Interviewer: The target is the bacterial ubiquinone/menaquinone biosynthesis C-methylase UbiE.

Target sequence: MEKEDREAADPFETVAETYDKLLVPALFGQWAAPVANSASVREGQRVLDVACGTGVLARALAQRVGPAGAVSALDINPAMLAVARKKGDPAIDWQEGSAEQLPYGDAQFDAVVSQFGLMLFPDPGRALREMRRVLAPGGRLAVAVFDSLDTLPAYAALADIYARVVAEEVGQALRSPFSLGDTDVLASYFNGAGIDDVVISRAEGRARFPDVDTMVAADVRGWFPFAQIRLDDQTVGTVTREAEQALAAFIGADGAVEFPLPVHIATAVRA

Starting minibinder: MNIFFKWSILFLLHYLLYHNKDDPELQKLAEELIELFKTSSDGENVDRKLEIFKEIAERSPRARFYYEEFKRYVEEMRR

The predicted pose of the binder on its target:
């Protein structure tokens, strides 16, 4: 009886744990310092992390602001927050909520940051208006998004494989996170949100997965289930074999998959 | 409709099914709404989708944002 209550791990938390184990080290962890730097986060500030995921940026912010500061971190996905709370600093205020309707008052934060969430919001413009609303006058906003897919041939090839082997919709699922890489389009969302003085800087990171199997598993187990995309083992095997061929130029002697990961960091100061 | 928003709706509904196994009315509503989103286009059955979604949102605060956003989407389509 009691074993049955604990027998099945929460499947959504399992996906978030896989995201944290496989995607954060490969793609996301490296950006916490650059994003915090771009927002000029310093000791004593009140800072909001929007779309915090499993909390890698929020934890870095907590170290920067110190005990005199405060970090609030928001994500719409309760499974991401469950993992973040388990790993997190008890001083971080974790909040379930939408970026398009932030549950905070006007002008509450000295800095607002978000990394790799904006491209996933139903209405990025509304989210930016909310980020501006909660930011104090003189406060700083920093938002990181991926560069466009044509600068990321490894993911372009993998998306093509998913489209052909699985379905066009699955290929589009992988392409969609790179949809805000056109800086004119990105700037237009900021301008539409009343943020006229946005500065967009390109930064070069590196993606690194231990092997192709792990890169595919990061999609299949680390976020596809949140999109209700399920692949059987035979299909995963086919995708992996084709990815090994298509990504050969990015595979080192140790089997690691490594490639440049260009990112845009958009910054603004609220007047 | 934005594909991430559609996925977010489906995620919400499956999350509610998993975490509310003891609420047979919510189970029935969520299962019906999942089926409608999977088997009809964004513009089909919108009144029934809205009706069910509203009932889910009344029972689950987590669903309220998604319902209001879907309602806004339908209103914009009808203009």
């Amino acid at each position: 009886m009691e074993k049955e209550d604990r027998e099945a791990a929460d499947p959504f938390e399992t996906v978030a744990e896989t995201y944290d184990k496989l995607l954060v080290p490969a793609l996301f962890g490296q950006w916490a310092a650059p994003v915090a730097n771009s927002a000029s986060v310093r000791e004593g500030q009140r800072v909001l992390d929007v779309a915090c995921g499993t909390g890698v940026l929020a934890r870095a912010l907590a170290q920067r602001v110190g005990p005199a500061g405060a970090v609030s971190a928001l994500d719409i996905n309760p499974a991401m927050l469950a993992v973040a709370r388990k790993k997190g600093d008890p001083a971080i205020d974790w909040q379930e909520g939408s970026a398009e309707q932030l549950p905070y008052g006007d002008a509450q934060f000295d800095a607002v940051v978000s990394q790799f969430g904006l491209m996933l919001f139903p209405d990025p413009g509304r989210a930016l208006r909310e980020m501006r609303r909660v930011l104090a006058p003189g406060g700083r906003l920093a938002v990181a998004v991926f560069d466009s897919l044509d600068t990321l041939p490894a993911y372009a090839a993998l998306a093509d494989i998913y489209a052909r082997v699985v379905a066009e919709e699955v290929g589009q699922a992988l392409r969609s996170p790179f949809s805000l890489g056109d800086t004119d389009v990105l700037a237009s969302y900021f301008n539409g949100a009343g943020i006229d003085d946005v500065v967009i800087s390109r930064a070069e990171g590196r993606a690194r997965f231990p092997d192709v199997d792990t890169m595919v598993a990061a999609d299949v187990r680390g976020w596809f289930p949140f999109a209700q995309i399920r692949l059987d083992d035979q299909t995963v095997g086919t995708v992996t074999r084709e990815a090994e061929q298509a990504l050969a130029a990015f595979i080192g002697a140790d089997g690691a998959v490594e490639f440049p990961l260009p990112v845009h960091i958009a910054t603004a100061v609220r007047a | 409709m934005n594909i991430f928003f559609k996925w977010s709706i489906l995620f919400l509904l499956h999350y509610l099914l998993y975490h509310n196994k003891d609420d047979p009315e919510l189970q029935k509503l969520a299962e019906e709404l999942i089926e409608l989103f999977k088997t009809s286009s964004d513009g089909e059955n919108v009144d029934r989708k809205l009706e069910i979604f509203k009932e889910i949102a009344e029972r689950s605060p987590r669903a309220r944002f998604y319902y209001e956003e879907f309602k806004r989407y339908v209103e914009e389509m009808r203009r």

Designer: All structures and changes in binding discussed here are computed predictions, not laboratory measurements.

Interviewer: What do H14F and Y15H do in the binder's helix 1?

Designer: That candidate is expected to be a much weaker binder. H14 hydrogen-bonds to target Q228, and Y15 rests against target F12 and P78. Phenylalanine cannot make that bond, but with no reliable placement for the candidate, neither edit can be singled out. The starting design remains the baseline.

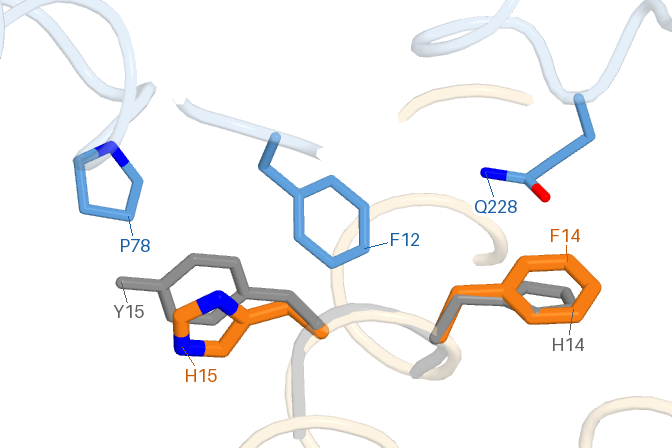
H14F and Y15H overlaid on the earlier pose, with old side chains gray, new ones orange, and target F12, P78 and Q228 blue. The close-ups each come from a single predicted structure, whose polar contacts are dashed; only those that persist from model to model count as bonds in the text.

Interviewer: How about S8M, in the same helix?

Designer: A stronger binder is expected, and it becomes the baseline. Serine has no lasting contact, whereas methionine reaches target I76, so the longer, nonpolar side chain probably helps by covering hydrophobic surface. Binder N2 also meets target P122.

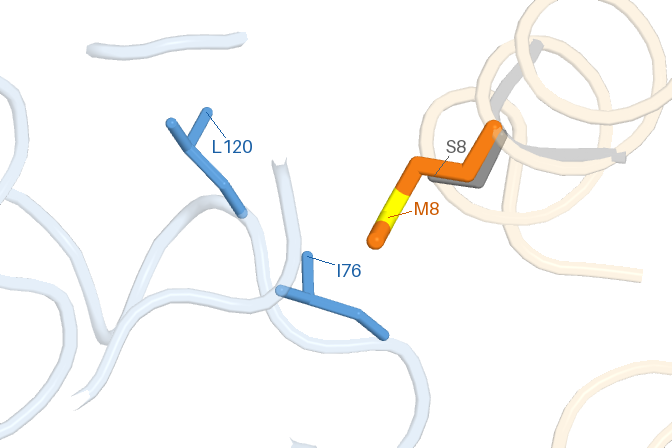
S8M beside target I76 and L120.

Interviewer: And F4I with D14 replacing histidine, the edit H14D?

Designer: The pair is expected to make a stronger binder, so both carry forward. Isoleucine keeps phenylalanine's contact with target L120. Aspartate, like histidine, touches target F12, and it hydrogen-bonds to target Q228, which binder L10 now meets too. Either edit could be responsible.

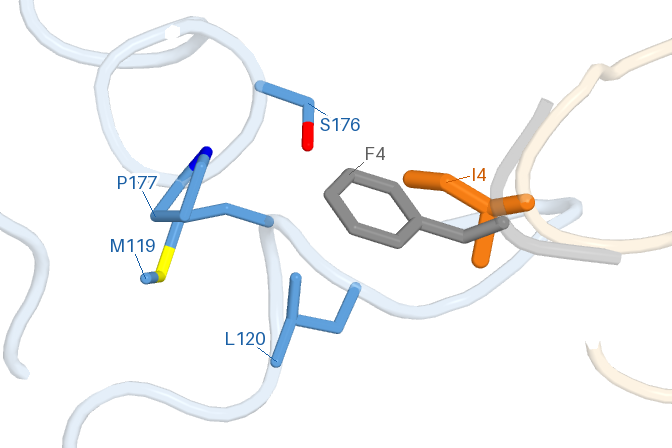
F4I near target M119, L120, S176 and P177.

Interviewer: In helix 4, what comes of R62H, E68Q and E69S?

Designer: This candidate is expected to bind more strongly and is the new baseline. H62 trades arginine's salt bridge to target E96 for a hydrogen bond and packing, while staying against target P78. Position 68, previously free, grazes target Q101. E69 pairs with target R126 but sits near the negative E100; serine gives up that pairing and hydrogen-bonds to E100. Relief of charge repulsion may contribute.

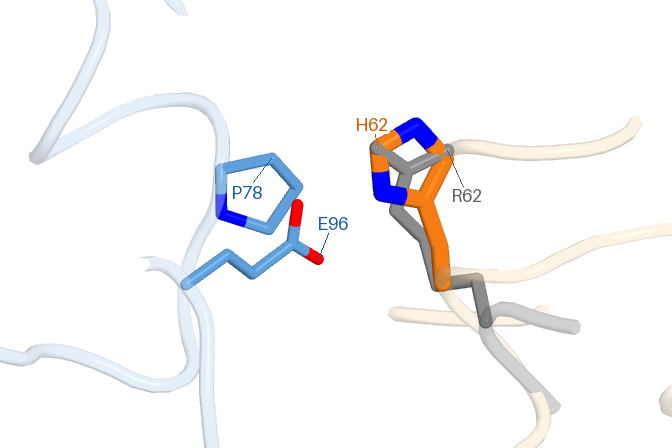
R62H with target P78 and E96.

Interviewer: What about F65Y and S69K, also in helix 4?

Designer: Expect a far weaker binder; the baseline stands. Both new side chains engage target E100, Y65 by a hydrogen bond and K69 by a salt bridge. However, position 65 leaves target E96 and G97, binder R72 loses its own bridge to E100, and binder Y66 loses its bond to the target I76 backbone. The new interactions may come at the expense of existing ones.

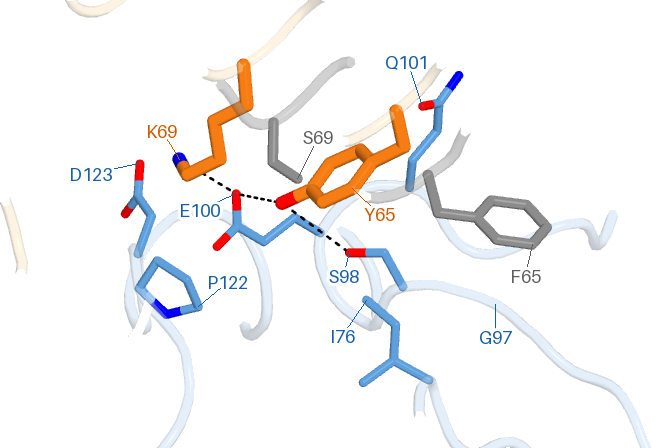
F65Y and S69K among target I76, G97, S98, E100 and P122.

Interviewer: Suppose M8E, L10A, Y18L and Y66F come together?

Designer: They are expected to give a much weaker binder and are dropped. In the baseline, M8 and Y66 contact target I76, L10 meets target Q228, and Y18 covers target D10, P11 and F12. Shrinking side chains and putting a charge by I76 could both hurt, but the modelled complex is too uncertain to tell.

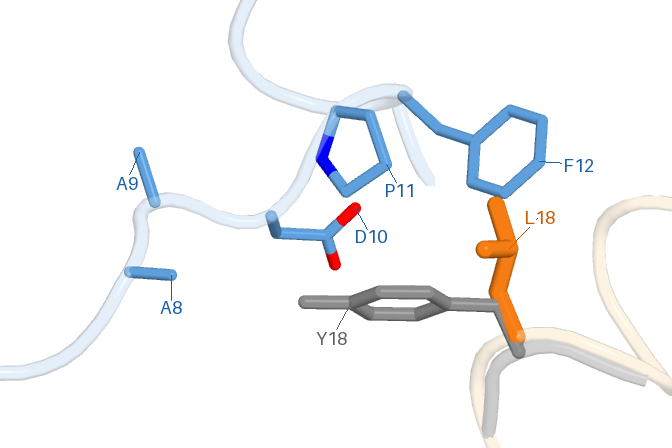
Y18L overlaid on the earlier pose, near target D10, P11 and F12.

Interviewer: What does Y15L do alone?

Designer: It is expected to leave a far weaker binder, so tyrosine stays. Leucine still touches target F12 and P78, but binder F11 loses target P78 and binder F65 loses target I76 and E96. I infer that tyrosine's shape helps seat both helices in a way hydrophobicity alone cannot.

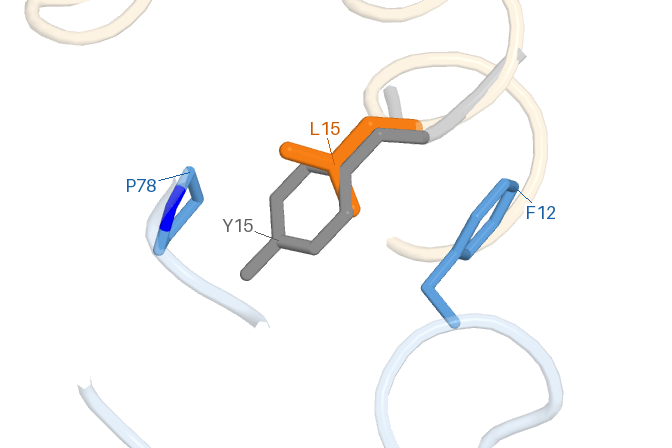
Y15L against target F12 and P78.

Interviewer: How do N2K, in the opening loop, D14E and F65G fare?

Designer: Expected binding is about the same, and the baseline is unchanged. Where N2 only brushes the target, K2 bonds to its F121 backbone. E14 swaps the bond to target Q228 for a salt bridge with target R230. Glycine gives up most of F65's packing on target I76, E96, G97 and S98, while binder S69 gains a bond to S98. Gains and losses may cancel.

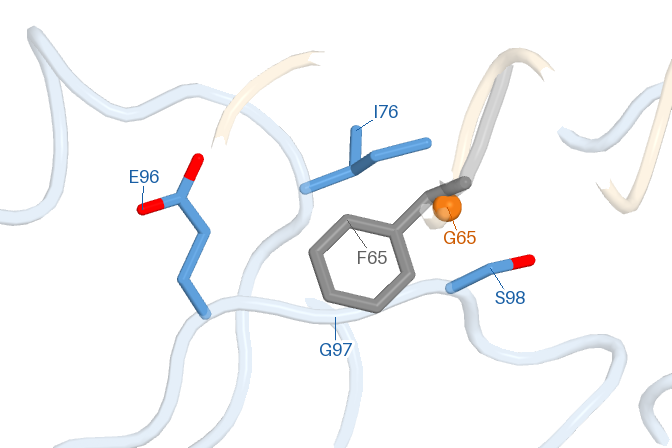
F65G opposite target I76, E96, G97 and S98.

Interviewer: And W7I with L10F, in helix 1?

Designer: A much weaker binder is expected, so neither is kept. W7 lies against target A173 and A227, and L10 against target Q228. The candidate has no dependable binding position, so contacts cannot show whether the lost ring or the added bulk matters.

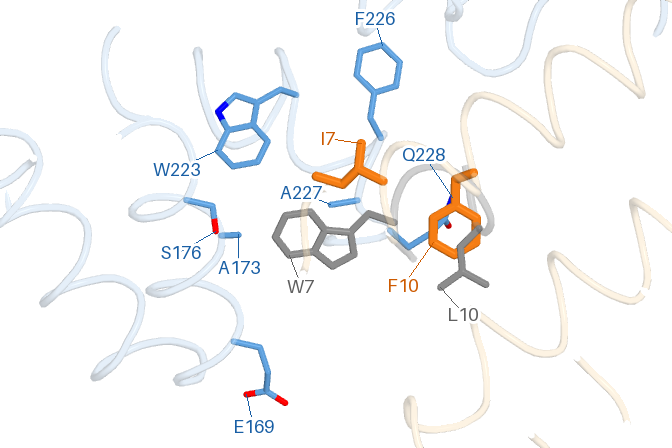
W7I and L10F near target A173, F226, A227 and Q228.

Interviewer: What follows from F5N, F11K and F65V?

Designer: The result is expected to be a far weaker binder and is set aside. It removes F65's ring, F5's ring from target P122, and F11's from among target F12, N77, P78 and F226. Lysine plausibly suits that largely nonpolar patch poorly, though there is no trustworthy structure and the edits are not separated.

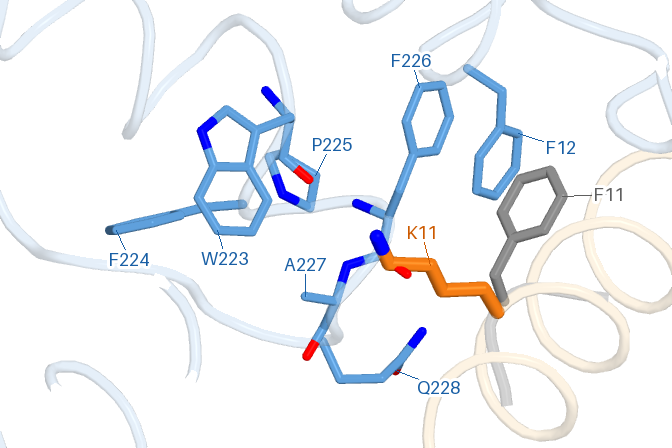
F11K overlaid on the earlier pose, near target F12, P225 and F226.

Interviewer: What about Y66F and E76R in helix 4?

Designer: This should be a comparable binder by prediction, so the baseline holds. F66 stays against target I76 without tyrosine's backbone bond. R76 turns a like-charge encounter with target D123 into a salt bridge, while binder S69 loses its bond to target E100. The charge pairing may offset those losses.

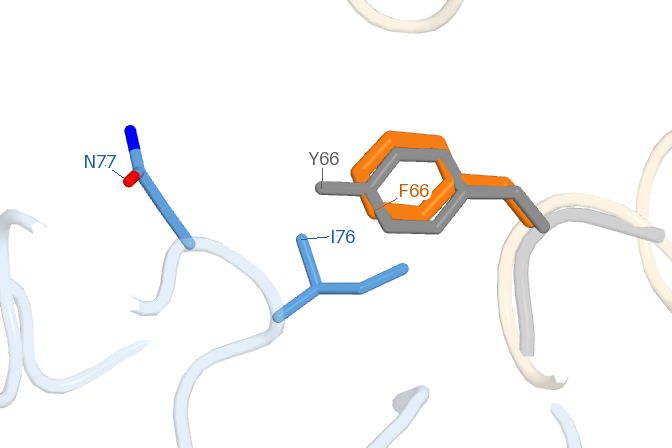
Y66F beside target I76 and N77.

Interviewer: And I4M, early in helix 1?

Designer: Little change in binding is expected, and isoleucine stays. I4 touches target L120 and S176 in this baseline, while methionine touches only S176, suggesting the L120 contact matters little.

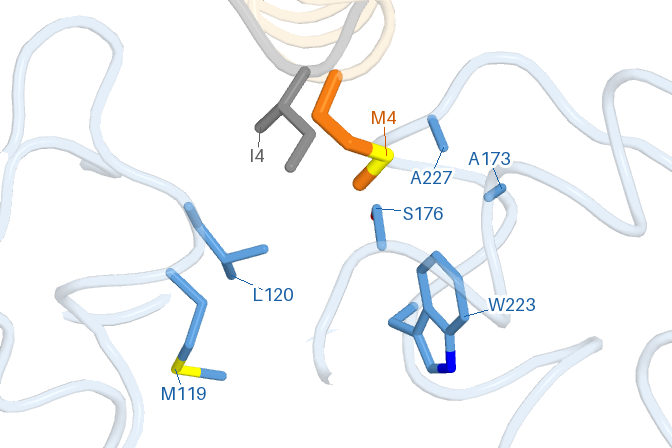
I4M near target M119, L120 and S176.

Interviewer: How does the candidate with W7N, D14E, Y73Q and E76K compare?

Designer: It is expected to be a stronger binder, and all four edits enter the baseline. N7 gives up tryptophan's contact with target A173, but bonds to the target A227 backbone and touches Q228. E14 again exchanges target Q228 for R230. Q73 bonds to the target P122 backbone, where tyrosine has no stable contact, and K76 replaces repulsion from target D123 with a salt bridge. Binder M8 loses target I76. Better polar matching probably helps, though no edit is isolated.

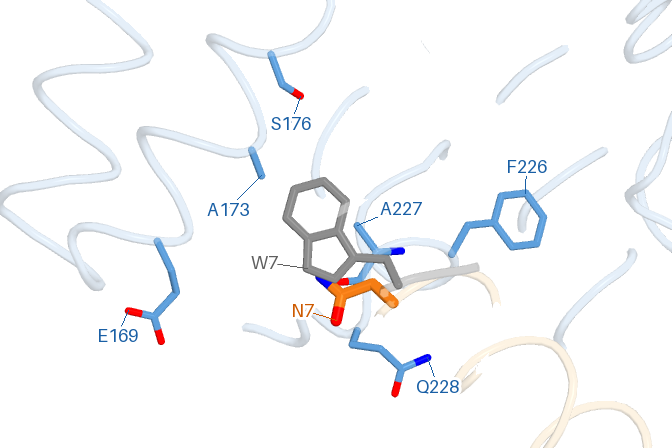
W7N with target A173, A227 and Q228.

Interviewer: What happens with N7L, E14T, H19V and R72K?

Designer: We should expect a much weaker binder, so none carries forward. The edits remove the groups linking N7 to target A227, E14 to target R230 and H19 to target D10, and alter R72, which pairs with target E100. Lost polar pairing is a plausible cause, but the candidate cannot be placed reliably.

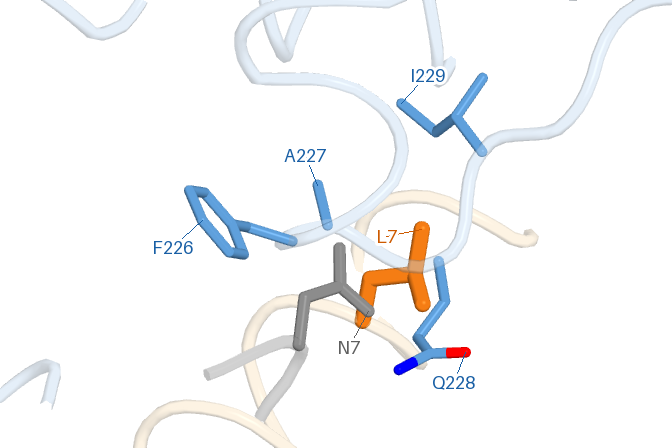
N7L near target F226, A227, Q228 and I229.

Interviewer: And F65G paired with R72L?

Designer: Together they are expected to yield a stronger binder, which becomes the baseline. R72 bridges to target E100 but lies near the positive target R126; leucine rests against both, perhaps avoiding repulsion. G65 sheds the ring's packing and only skims target I76 and S98. Binder Q68 settles against target Q101 and binder S69 bonds to S98, though Q73 loses its bond to target P122. The S98 bond appears in both G65 candidates, so glycine may make room for it.

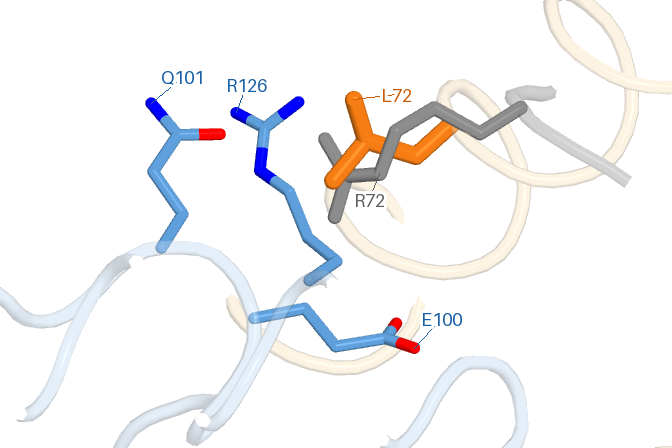
R72L beside target E100, Q101 and R126.

Interviewer: What do Y18F and Q68H bring?

Designer: The binder is expected to be about as strong, leaving the baseline in place. F18 covers target D10, P11 and F12 as tyrosine does, suggesting the ring matters more than the hydroxyl. H68 adds a hydrogen bond to the existing contact with target Q101, without evident benefit.

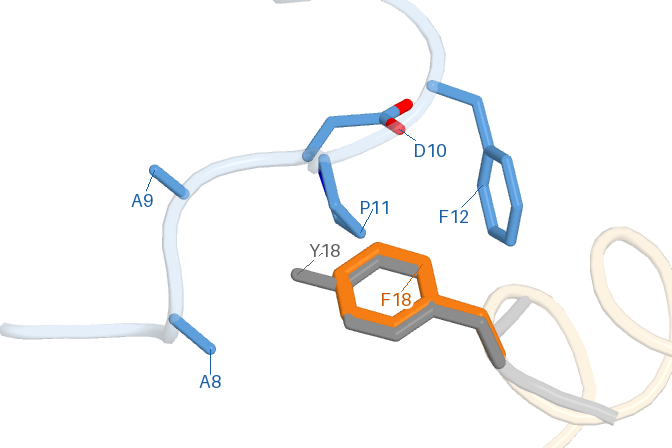
Y18F against target D10, P11 and F12.

Interviewer: How about Y66Q?

Designer: That is expected to be a weaker binder, so Y66 stays. Glutamine touches target I76 but loses the backbone bond, and binder F11 shifts from target N77 and P78 to A79 and P225. Since phenylalanine also lacks that bond yet is tolerated alongside E76R, the ring may be what counts.

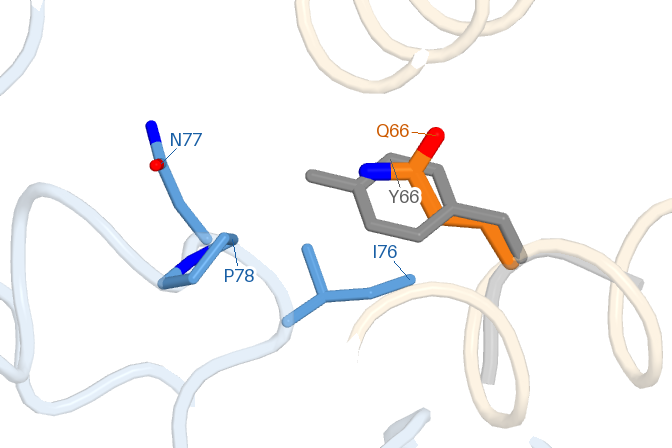
Y66Q near target I76, N77 and P78.

Interviewer: Which design comes out best overall?

Designer: The baseline carrying F4I, W7N, S8M, H14E, R62H, F65G, E68Q, E69S, R72L, Y73Q and E76K. It is expected to be a far stronger binder than the start, with a confidently predicted interface.

Its sequence is: MNIIFKNMILFLLEYLLYHNKDDPELQKLAEELIELFKTSSDGENVDRKLEIFKEIAERSPHARGYYQSFKLQVEKMRR

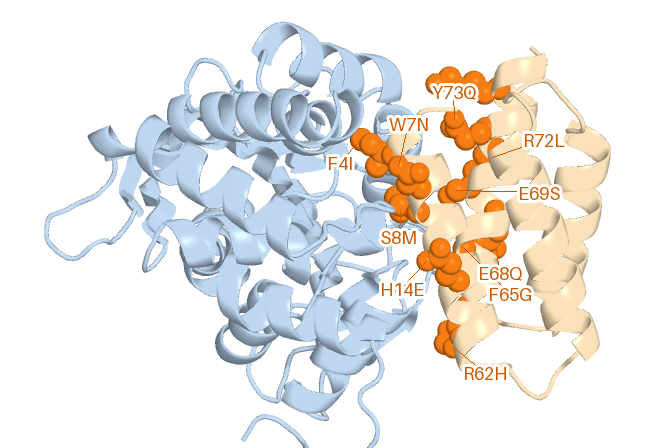
The whole final complex, with the target pale blue, the binder pale orange and side chains that differ from the start as orange spheres.

Interviewer: So what does this target want from a binder?

Designer: The predictions favor an aromatic core: binder F11, Y15 and Y18 around target F12, with F11 and Y15 also on target P78, and Y66 against target I76. Single edits support the tyrosines at 15 and 66; the case for 11 and 18 rests on combined edits.

Around that core, they favor matched polar groups. On helix 1, N7 meets the target A227 backbone, E14 target R230 and H19 target D10. On helix 4, H62 meets target E96, S69 target S98 and E100, and K76 target D123. Where the target's E100 and R126 present opposite charges together, uncharged S69 and L72 do well, accompanied by glycine at 65.

They argue against leucine at 15, glutamine at 66, tyrosine at 65 combined with lysine at 69, and stripping several aromatic or polar contacts at once. A new hydrogen bond or salt bridge has to be weighed against what it displaces.